Reading a Nanobody Interface on 4-Hydroxybenzoyl-CoA Thioesterase, One Replacement at a Time

The surface covered here combines greasy and charged ground. Strand residues V55 and V107 form an oily patch beside the positive K105. The loop from M111 to P116 adds M114, the positive R115 and exposed backbone. On the other side lie the loop from A51 to T54 and a helix carrying H45. The target is 4-hydroxybenzoyl-CoA thioesterase from Variovorax, and the binder is a nanobody that meets it mainly through its three variable loops, CDR1, CDR2 and CDR3. Poses and rankings alike are computed, not measured, and may be mistaken.

Residues are numbered sequentially along each chain, not by an antibody scheme.

Target sequence: MNVEIGFKHCDPAGIVFYPRYAEMVNDVVEHWFKHGLGVDFDCLHRVRRIAIPTVKLNCEFRAPSRLSEILIASLKVVAAGRSSLALRVDFEGQDEQPRVEVEVKLVFVAMETMRPMEIPADLRQSMQAY

Starting nanobody: QVQLVESGGGSVQAGGSLRLSCAASGSNFSIIMMGWYRQAPGKQRELVAAIENNGRTSYADFVKGRFTISRDNAKNTVYLQMNSLKPEDTAVYYCKALVTPYSDDDDVYEYWGQGTQVTVSS

Folding the sequences together gives this model.
């Protein structure tokens, strides 16, 4: 997935302000649900009534990124528990140099009860490719 | 251990407004979701509104834009602004939180408040 760095990501010097990577991670995960797993967030939240809050997010900042750069985001499934999902999201430059490395943990929650729930079987099966 | 304390309930005429507050207290935890549920006599407890730690909000269909959930992260407090209240909104309103301890525990824990009565008169 390509991520273009725009004004909204940057400080006045044109360097990505680090909290913006958390927003980019969310965009990567959302894109992955839609295009990788085949279930977009509207269907997940509105139709299936499932929330996937972030429990933990660890970032390692390897190098800065600048305005107008295009980053390559990659995603891997590190582990899928009963209700939890651990992901690795890496941002690299066009030069293949690492920029930010992220570990994300999500929990599947039934919205009607706000209780952790088992990862739906169809999503779990689709995750196996990643 | 987390404790949730609701406030702001009471009686109001139809068309009126109330603002509920729920403050979370305790140490060594992160709140990943908070929300409001309600239970009228003889009915099951139902979702009213929820807010995630990233700010995403969710509302039950019966809210129809009348209620707004918000959060003050510095105070670990969630609010429910209820406008255009109807008699069918009469219920006990419960705060709920889903938390994770700072430890290496992968577990997520549920906590409920004691509830606050909301009564809407015709």
């Amino acid at each position: 997935m390509n991520v273009e760095i725009g004004f909204k990501h940057c400080d006045p010097a044109g360097i990505v302000f680090y909290p913006r990577y958390a927003e980019m991670v969310n965009d990567v995960v959302e894109h992955w649900f839609k295009h990788g797993l085949g279930v977009d967030f509207d269907c997940l939240h509105r139709v299936r009534r499932i929330a996937i809050p972030t429990v933990k997010l660890n970032c390692e900042f390897r190098a800065p990124s600048r305005l107008s750069e295009i980053l390559i985001a990659s995603l891997k499934v590190v582990a899928a528990g009963r209700s939890s999902l651990a992901l690795r999201v890496d941002f690299e430059g066009q030069d293949e140099q690492p920029r930010v490395e992220v570990e994300v943990k999500l929990v599947f929650v039934a919205m009607e009860t706000m209780r952790p729930m088992e990862i739906p079987a169809d999503l779990r099966q689709s995750m196996q490719a990643y | 251990q987390v404790q949730l304390v609701e406030s702001g309930g009471g009686s109001v005429q139809a068309g009126g407004s109330l603002r509920l507050s729920c403050a979370a207290s305790g140490s060594n935890f992160s709140i990943i979701m908070m929300g409001w549920y309600r239970q009228a006599p003889g009915k099951q407890r139902e979702l009213v509104a929820a807010i995630e730690n990233n700010g995403r909000t969710s509302y039950a269909d019966f809210v129809k834009g009348r209620f707004t959930i918000s959060r003050d992260n510095a105070k670990n407090t969630v609010y429910l602004q209820m406008n255009s209240l109807k008699p069918e909104d009469t219920a006990v309103y419960y705060c709920k939180a889903l938390v994770t301890p700072y430890s290496d525990d992968d577990d997520v824990y549920e906590y409920w408040g004691q509830g606050t009565q909301v009564t809407v008169s015709s």

The starting design is the first current lead. Each trial modifies the current lead, and its replacements are kept only if the result becomes the new lead.

1. What happens when two polar CDR2 residues of the binder are cut back together, E52I and R56S? Result: the pair is predicted to rank worse, so the start remains the current lead. R56 had hydrogen-bonded to the target's H45 and rested against it; S56 makes no steady contact. I52 only grazes M114, and the binder's L98 loses its hold on that same methionine. Serine is probably too short to replace what arginine did, though the pair cannot be split.

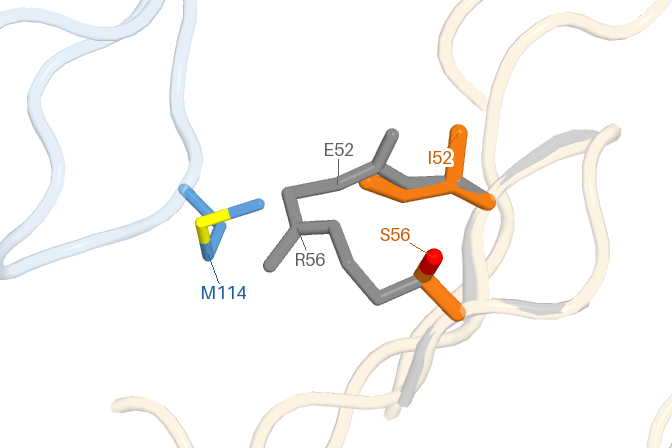
E52I and R56S near target residue M114, with the old binder laid onto the new pose; old side chains are gray, new ones orange and the target blue. Each close-up shows one of several predicted models, with close polar atoms joined by dashes; the text follows the consensus of the predictions, so the two can differ.

2. Can two CDR3 side chains be exchanged for small hydroxyl-bearing ones, T100S and V108T? Result: the modelled ranking is worse, and the current lead stays. V108 had touched both V107 and P116 of the target, whereas T108 keeps only P116. S100 merely brushes V55, which T100 had rested against. A likely reason is that this oily patch gains little from polar groups, but the two replacements were made together.

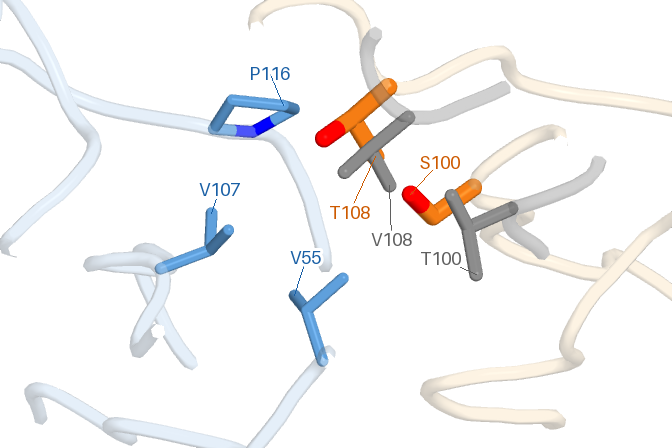
T100S and V108T beside target residues V55, V107 and P116.

3. What if position 108 in CDR3 instead receives a large aromatic side chain, V108Y? Result: this variant is expected to bind better and becomes the current lead. Y108 keeps V107 and P116 and adds V55. Elsewhere, the binder's R56 exchanges its hydrogen bond to H45 for one to N26 plus a salt bridge with E30. The broader ring probably covers more of the greasy patch than valine could.

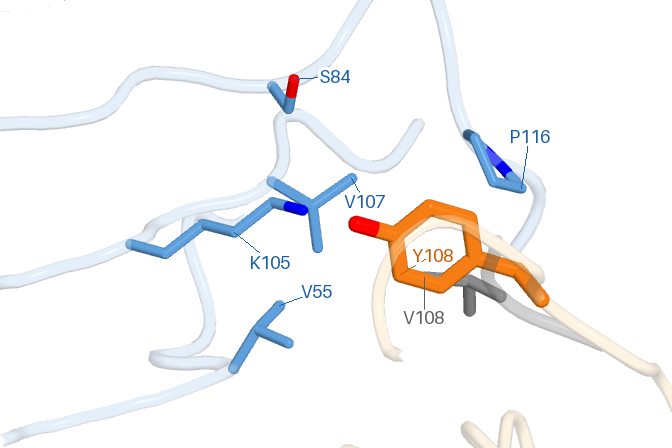
V108Y among target residues V55, S84, K105, V107 and P116.

4. Does it matter if the acid at CDR3 position 110 is one carbon shorter, E110D? Result: the computed ranking is about the same, so the V108Y design is still the current lead. D110 keeps the salt bridge with the target's R115 but no longer rests against it. The binder's Y37 loses a hydrogen bond to the backbone of M114, while N54 gains one to N26. Keeping the negative charge may be why so little changes.

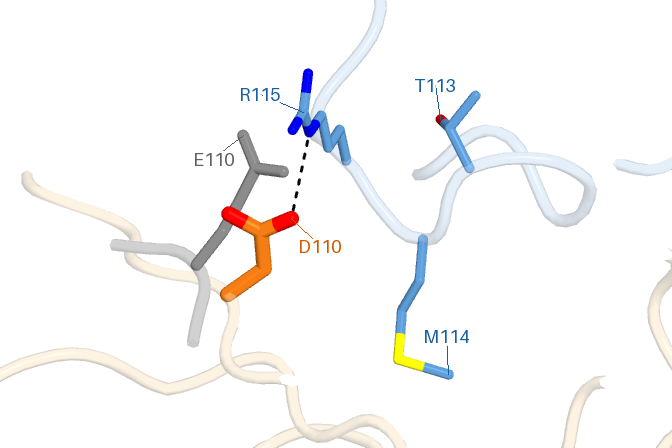
E110D near target residues T113, M114 and R115.

5. Can two CDR3 side chains be replaced by other greasy ones, L98V and Y108L? Result: the prediction ranks the pair far worse, and the current lead is unchanged. L98 had reached V109, M114 and P116 of the target, and Y108 had covered V55, V107 and P116. The model cannot place the variant reliably, so there are no new contacts to read. Both new side chains are smaller, and lost coverage is a plausible cause, but neither can be blamed alone.

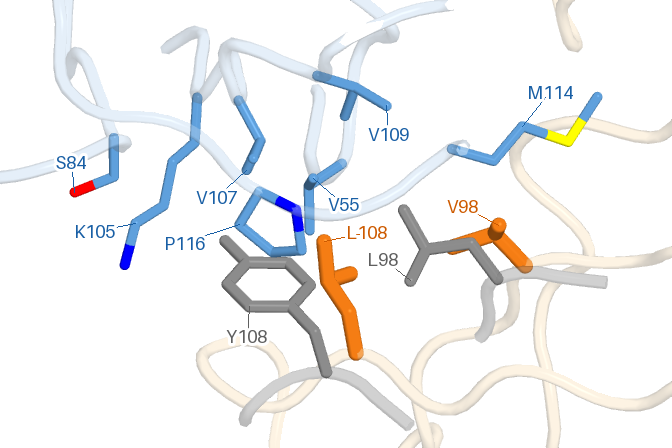
L98V and Y108L around target residues V55, S84, K105, V107, V109, M114 and P116.

6. What does a long, charged side chain do in CDR1, in I32R? Result: no real difference in predicted rank, so the current lead holds. R32 still lies against P53 and V55, as isoleucine did, and its side chain adds hydrogen bonds to the backbone of T54 and V55. Against that, the binder's R56 loses its salt bridge with E30, and D105 loses a hydrogen bond from its own backbone to K105. Gains and losses may roughly cancel.

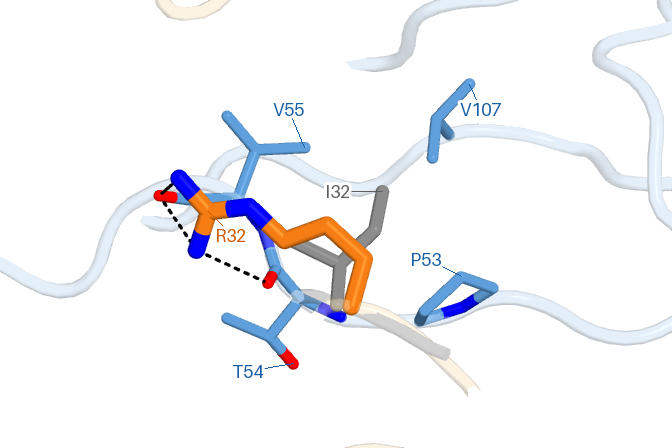
I32R by target residues P53, T54, V55 and V107.

7. Can position 110 do without its charge altogether, as in E110I? Result: again the modelled rank is about level, and the current lead is kept. I110 gives up the salt bridge with R115 yet still rests against that residue. Y37 also loses its hydrogen bond to the backbone of M114. Contact with the arginine's carbon chain may make up for the missing charge.

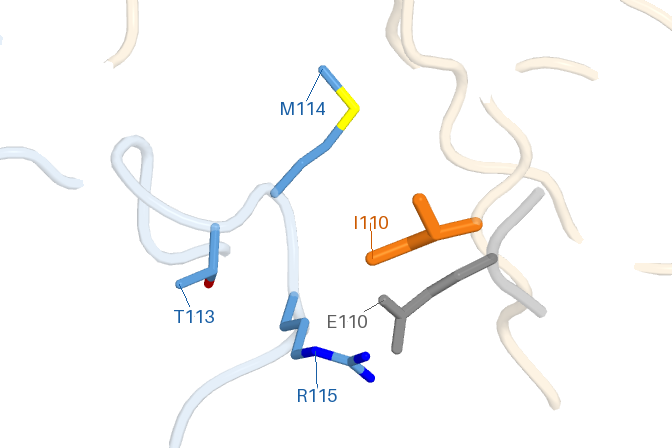
E110I near target residues T113, M114 and R115.

8. How does the binder fare with N53D in CDR2 and Y108S in CDR3? Result: it is predicted to be far worse, leaving the current lead in place. N53 had hydrogen-bonded to the backbone of the target's T54, and Y108 had covered V55, V107 and P116. With no dependable pose for the variant, its contacts cannot be compared. Serine is far too small to cover what tyrosine covered, which probably contributes, but the share due to N53D is unknown.

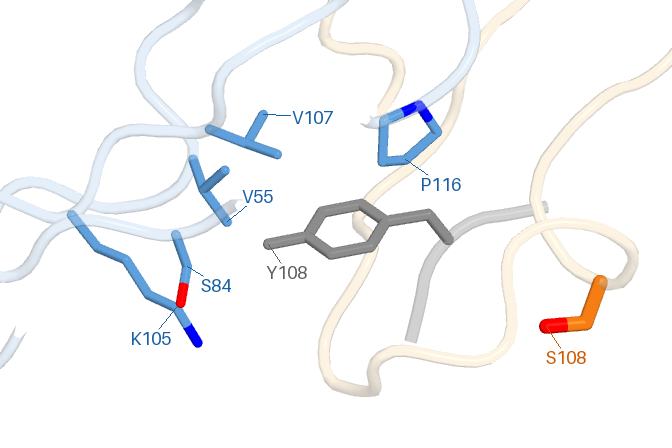
Y108S laid onto the earlier design's pose, with target residues V55, S84, K105, V107 and P116.

9. What if a CDR3 acid is turned into a base, D106R? Result: the computed ranking hardly moves, and the current lead remains. D106 had formed a salt bridge with the target's K105; R106 only skims that lysine. Reversing the charge beside a positive residue would normally be expected to hurt, and the contacts do not explain why it doesn't here.

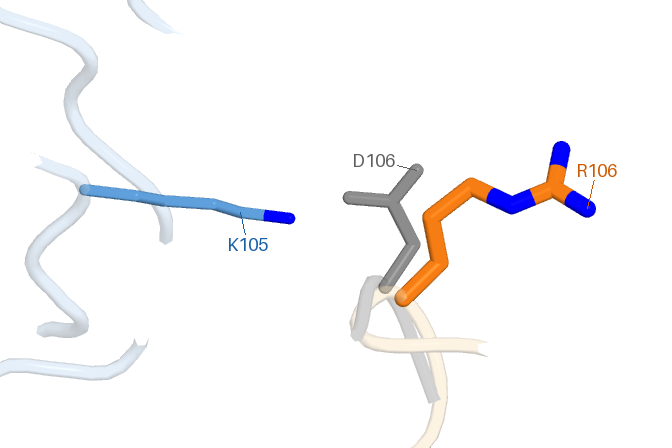
D106R beside target residue K105.

10. Can a small CDR3 residue carry a negative charge, A97D? Result: the variant is expected to rank far worse, so the current lead stands. A97 had only a light touch on M114 of the target. No trustworthy pose comes back for D97, so the old contacts are the only guide. One possible reason is that a charged group is poorly tolerated near the greasy methionine.

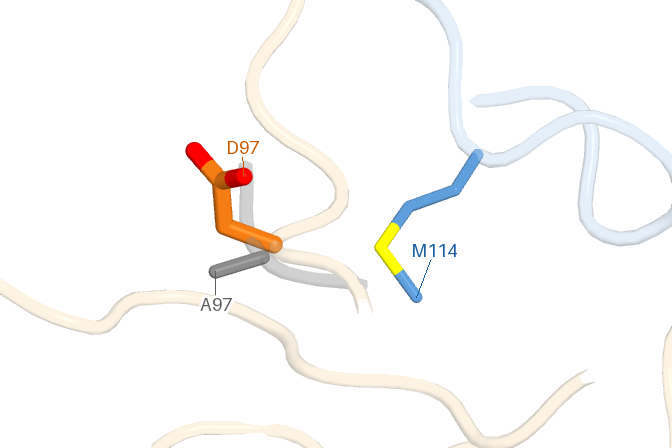
A97D laid onto the earlier design's pose, near target residue M114.

11. What does a large aromatic do at CDR2 position 56, in R56W? Result: the prediction ranks it better, making it the new current lead, now with Y108 and W56. R56 had bonded to N26 and E30 while lying against F41 and H45. W56 drops the first two, keeps the other two and hydrogen-bonds to H45. The binder's E52 now hydrogen-bonds to H45 as well and rests against A51. Tryptophan's wide ring probably suits the aromatic pair F41 and H45.

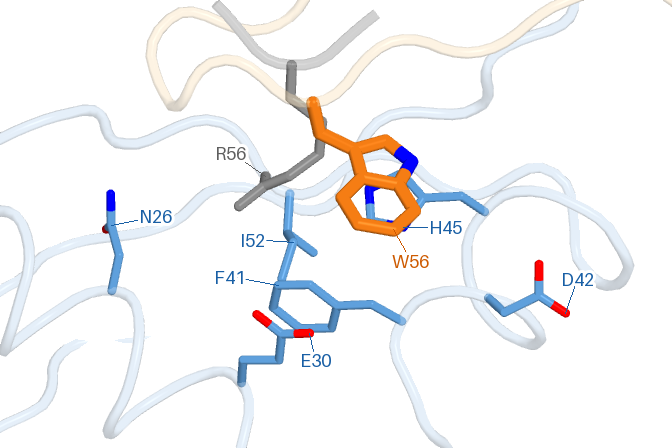
R56W with target residues N26, E30, F41, D42, H45 and I52.

12. Is an aromatic equally at home at the start of CDR3, in K96Y? Result: this one is modelled as far worse, and the current lead is retained. K96 had hydrogen-bonded to the backbone of T113 and rested against M114, despite sitting near the equally positive R115. Y96 leans on R115 instead, and the whole binder shifts. M33 loses A51 and P53 in the process. Tyrosine apparently cannot stand in for the lysine's reach and bonding.

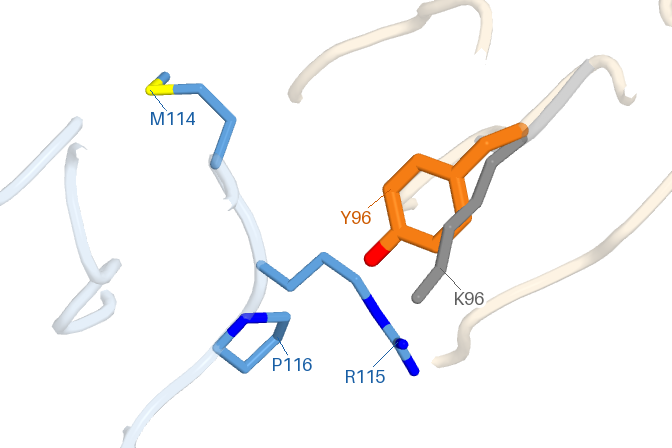
K96Y near target residues M114, R115 and P116, with the old binder laid onto the new pose.

13. Can the CDR2 acid at position 52 become a shorter, neutral amide, E52N? Result: its predicted rank is worse, so the current lead carries on. E52 had hydrogen-bonded to H45 and to the backbone of I52, and had lain against A51 and P53. N52 keeps only P53. The neighbouring N54 picks up bonds to I52 and T54, but M33 loses P53 and Y108 loses V55. The shorter side chain probably falls short of H45.

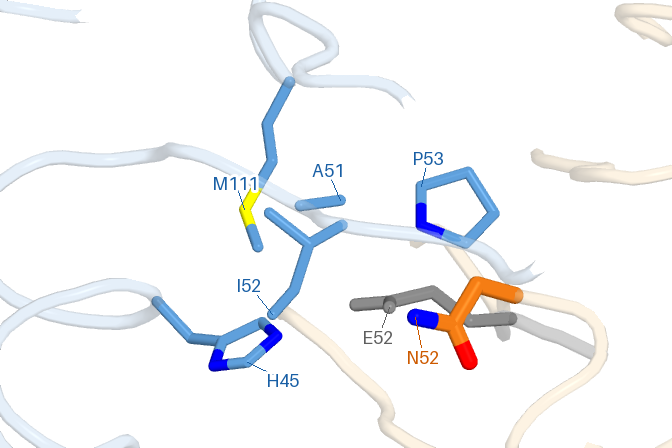
E52N with target residues H45, A51, I52, P53 and M111.

14. Would a bulkier ring serve at CDR3 position 98, in L98Y? Result: the calculation puts it far worse, and the current lead does not change. Y98 keeps L98's contacts with V109 and M114 and even adds R115 and P116, while Y108 loses V107. The contact list therefore does not account for the size of the drop; crowding from the larger ring is only a possibility.

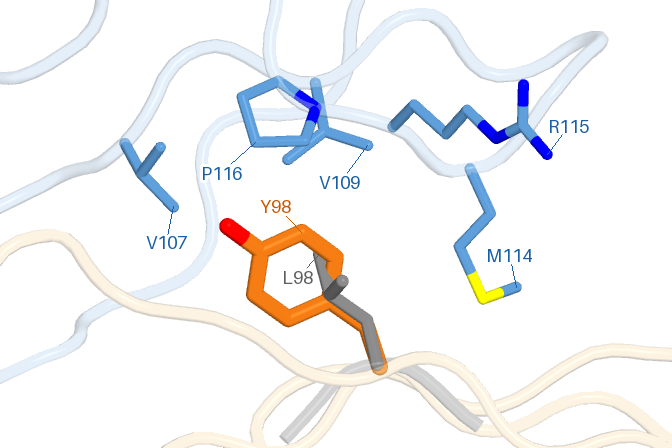
L98Y among target residues V107, V109, M114, R115 and P116.

15. What if position 52 is made greasy, E52L? Result: it is expected to be far worse, and the current lead is untouched. All of E52's contacts go, including the hydrogen bond to H45, and L52 rests against M114 instead. The pose moves, and M33 loses both A51 and P53. Leucine cannot form the side-chain hydrogen bonds that glutamate made, which probably matters here.

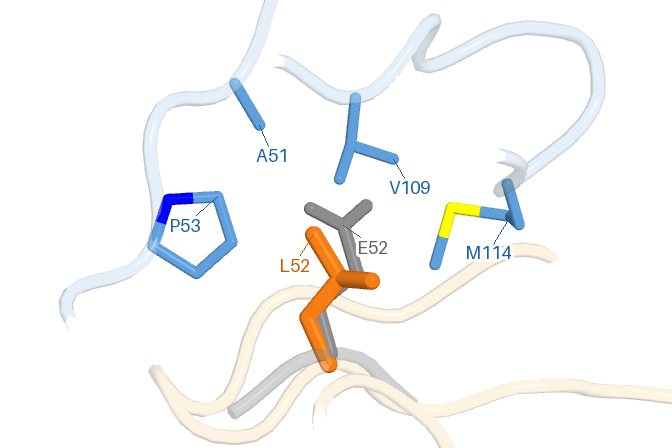
E52L near target residues A51, P53, V109 and M114, with the old binder laid onto the new pose.

16. What do two CDR3 replacements that each remove polarity or charge do together, T100V and E110Q? Result: the pair is predicted to rank better and becomes the current lead. V100 rests against V55, which T100 had only skimmed. Q110 gives up the salt bridge with R115 and lightly touches M114, R115 and P116. Valine's greasier surface probably suits V55, but the trial does not separate the two.

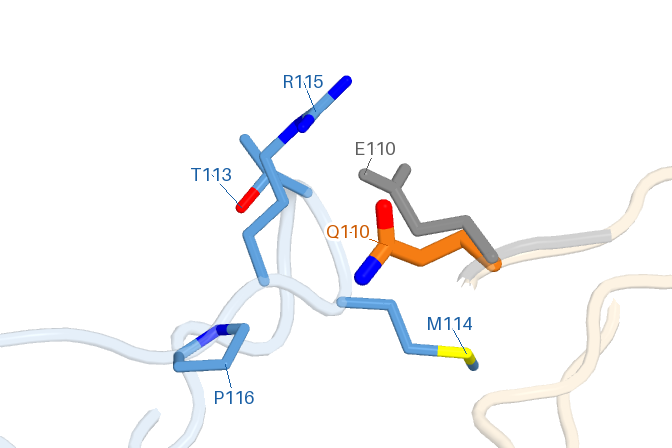
E110Q near target residues T113, M114, R115 and P116.

17. How does the binder respond to M34K in CDR1 and Y59N in CDR2? Result: the computed rank is worse, so the lead from trial 16 stays. Both positions had only slight contacts, M34 with M114 and Y59 with R49, and both still do afterwards. The contacts give no reason for the decline, and neither replacement can be singled out.

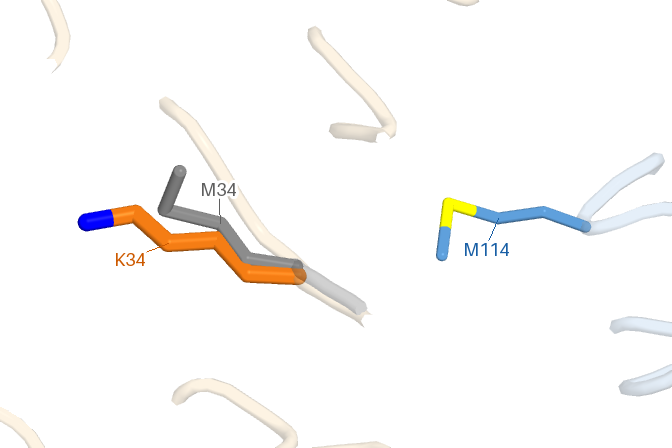
M34K beside target residue M114.

The overall best is therefore the design from trial 16, which carries V108Y, R56W, T100V and E110Q. It is predicted to rank far better than the start.

Final nanobody: QVQLVESGGGSVQAGGSLRLSCAASGSNFSIIMMGWYRQAPGKQRELVAAIENNGWTSYADFVKGRFTISRDNAKNTVYLQMNSLKPEDTAVYYCKALVVPYSDDDDYYQYWGQGTQVTVSS

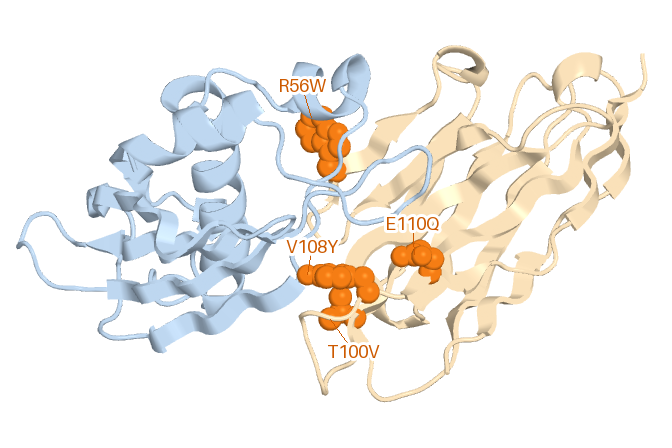
The whole final complex, with the target pale blue, the binder pale orange and the side chains that differ from the start as orange spheres.

What does this target want from a binder? The predictions favor a broad aromatic at position 108, where tyrosine covers V55, V107 and P116. Threonine, leucine and serine there all belonged to losing pairs. They also favor tryptophan at 56, against F41 and H45; serine there was part of a losing pair. Position 52 calls for glutamate, which reaches H45 and the backbone of I52. Asparagine and leucine each ranked lower, as did isoleucine in a pair.

At 98, leucine fits V109 and M114: tyrosine fell far behind, and valine did so in a pair. Lysine at 96 is worth keeping for the backbone of T113, and a negative charge at 97 is best avoided. Valine at 100 looks suited to V55, though it was only tried alongside E110Q.

Other positions are more forgiving. Position 110 accepts aspartate or isoleucine with little change, 106 tolerates a reversed charge, and 32 takes arginine, so salt bridges to R115 and K105 seem less decisive than good coverage of the greasy patch. The effects of N53D, M34K and Y59N remain unresolved, because each was tried only in a pair.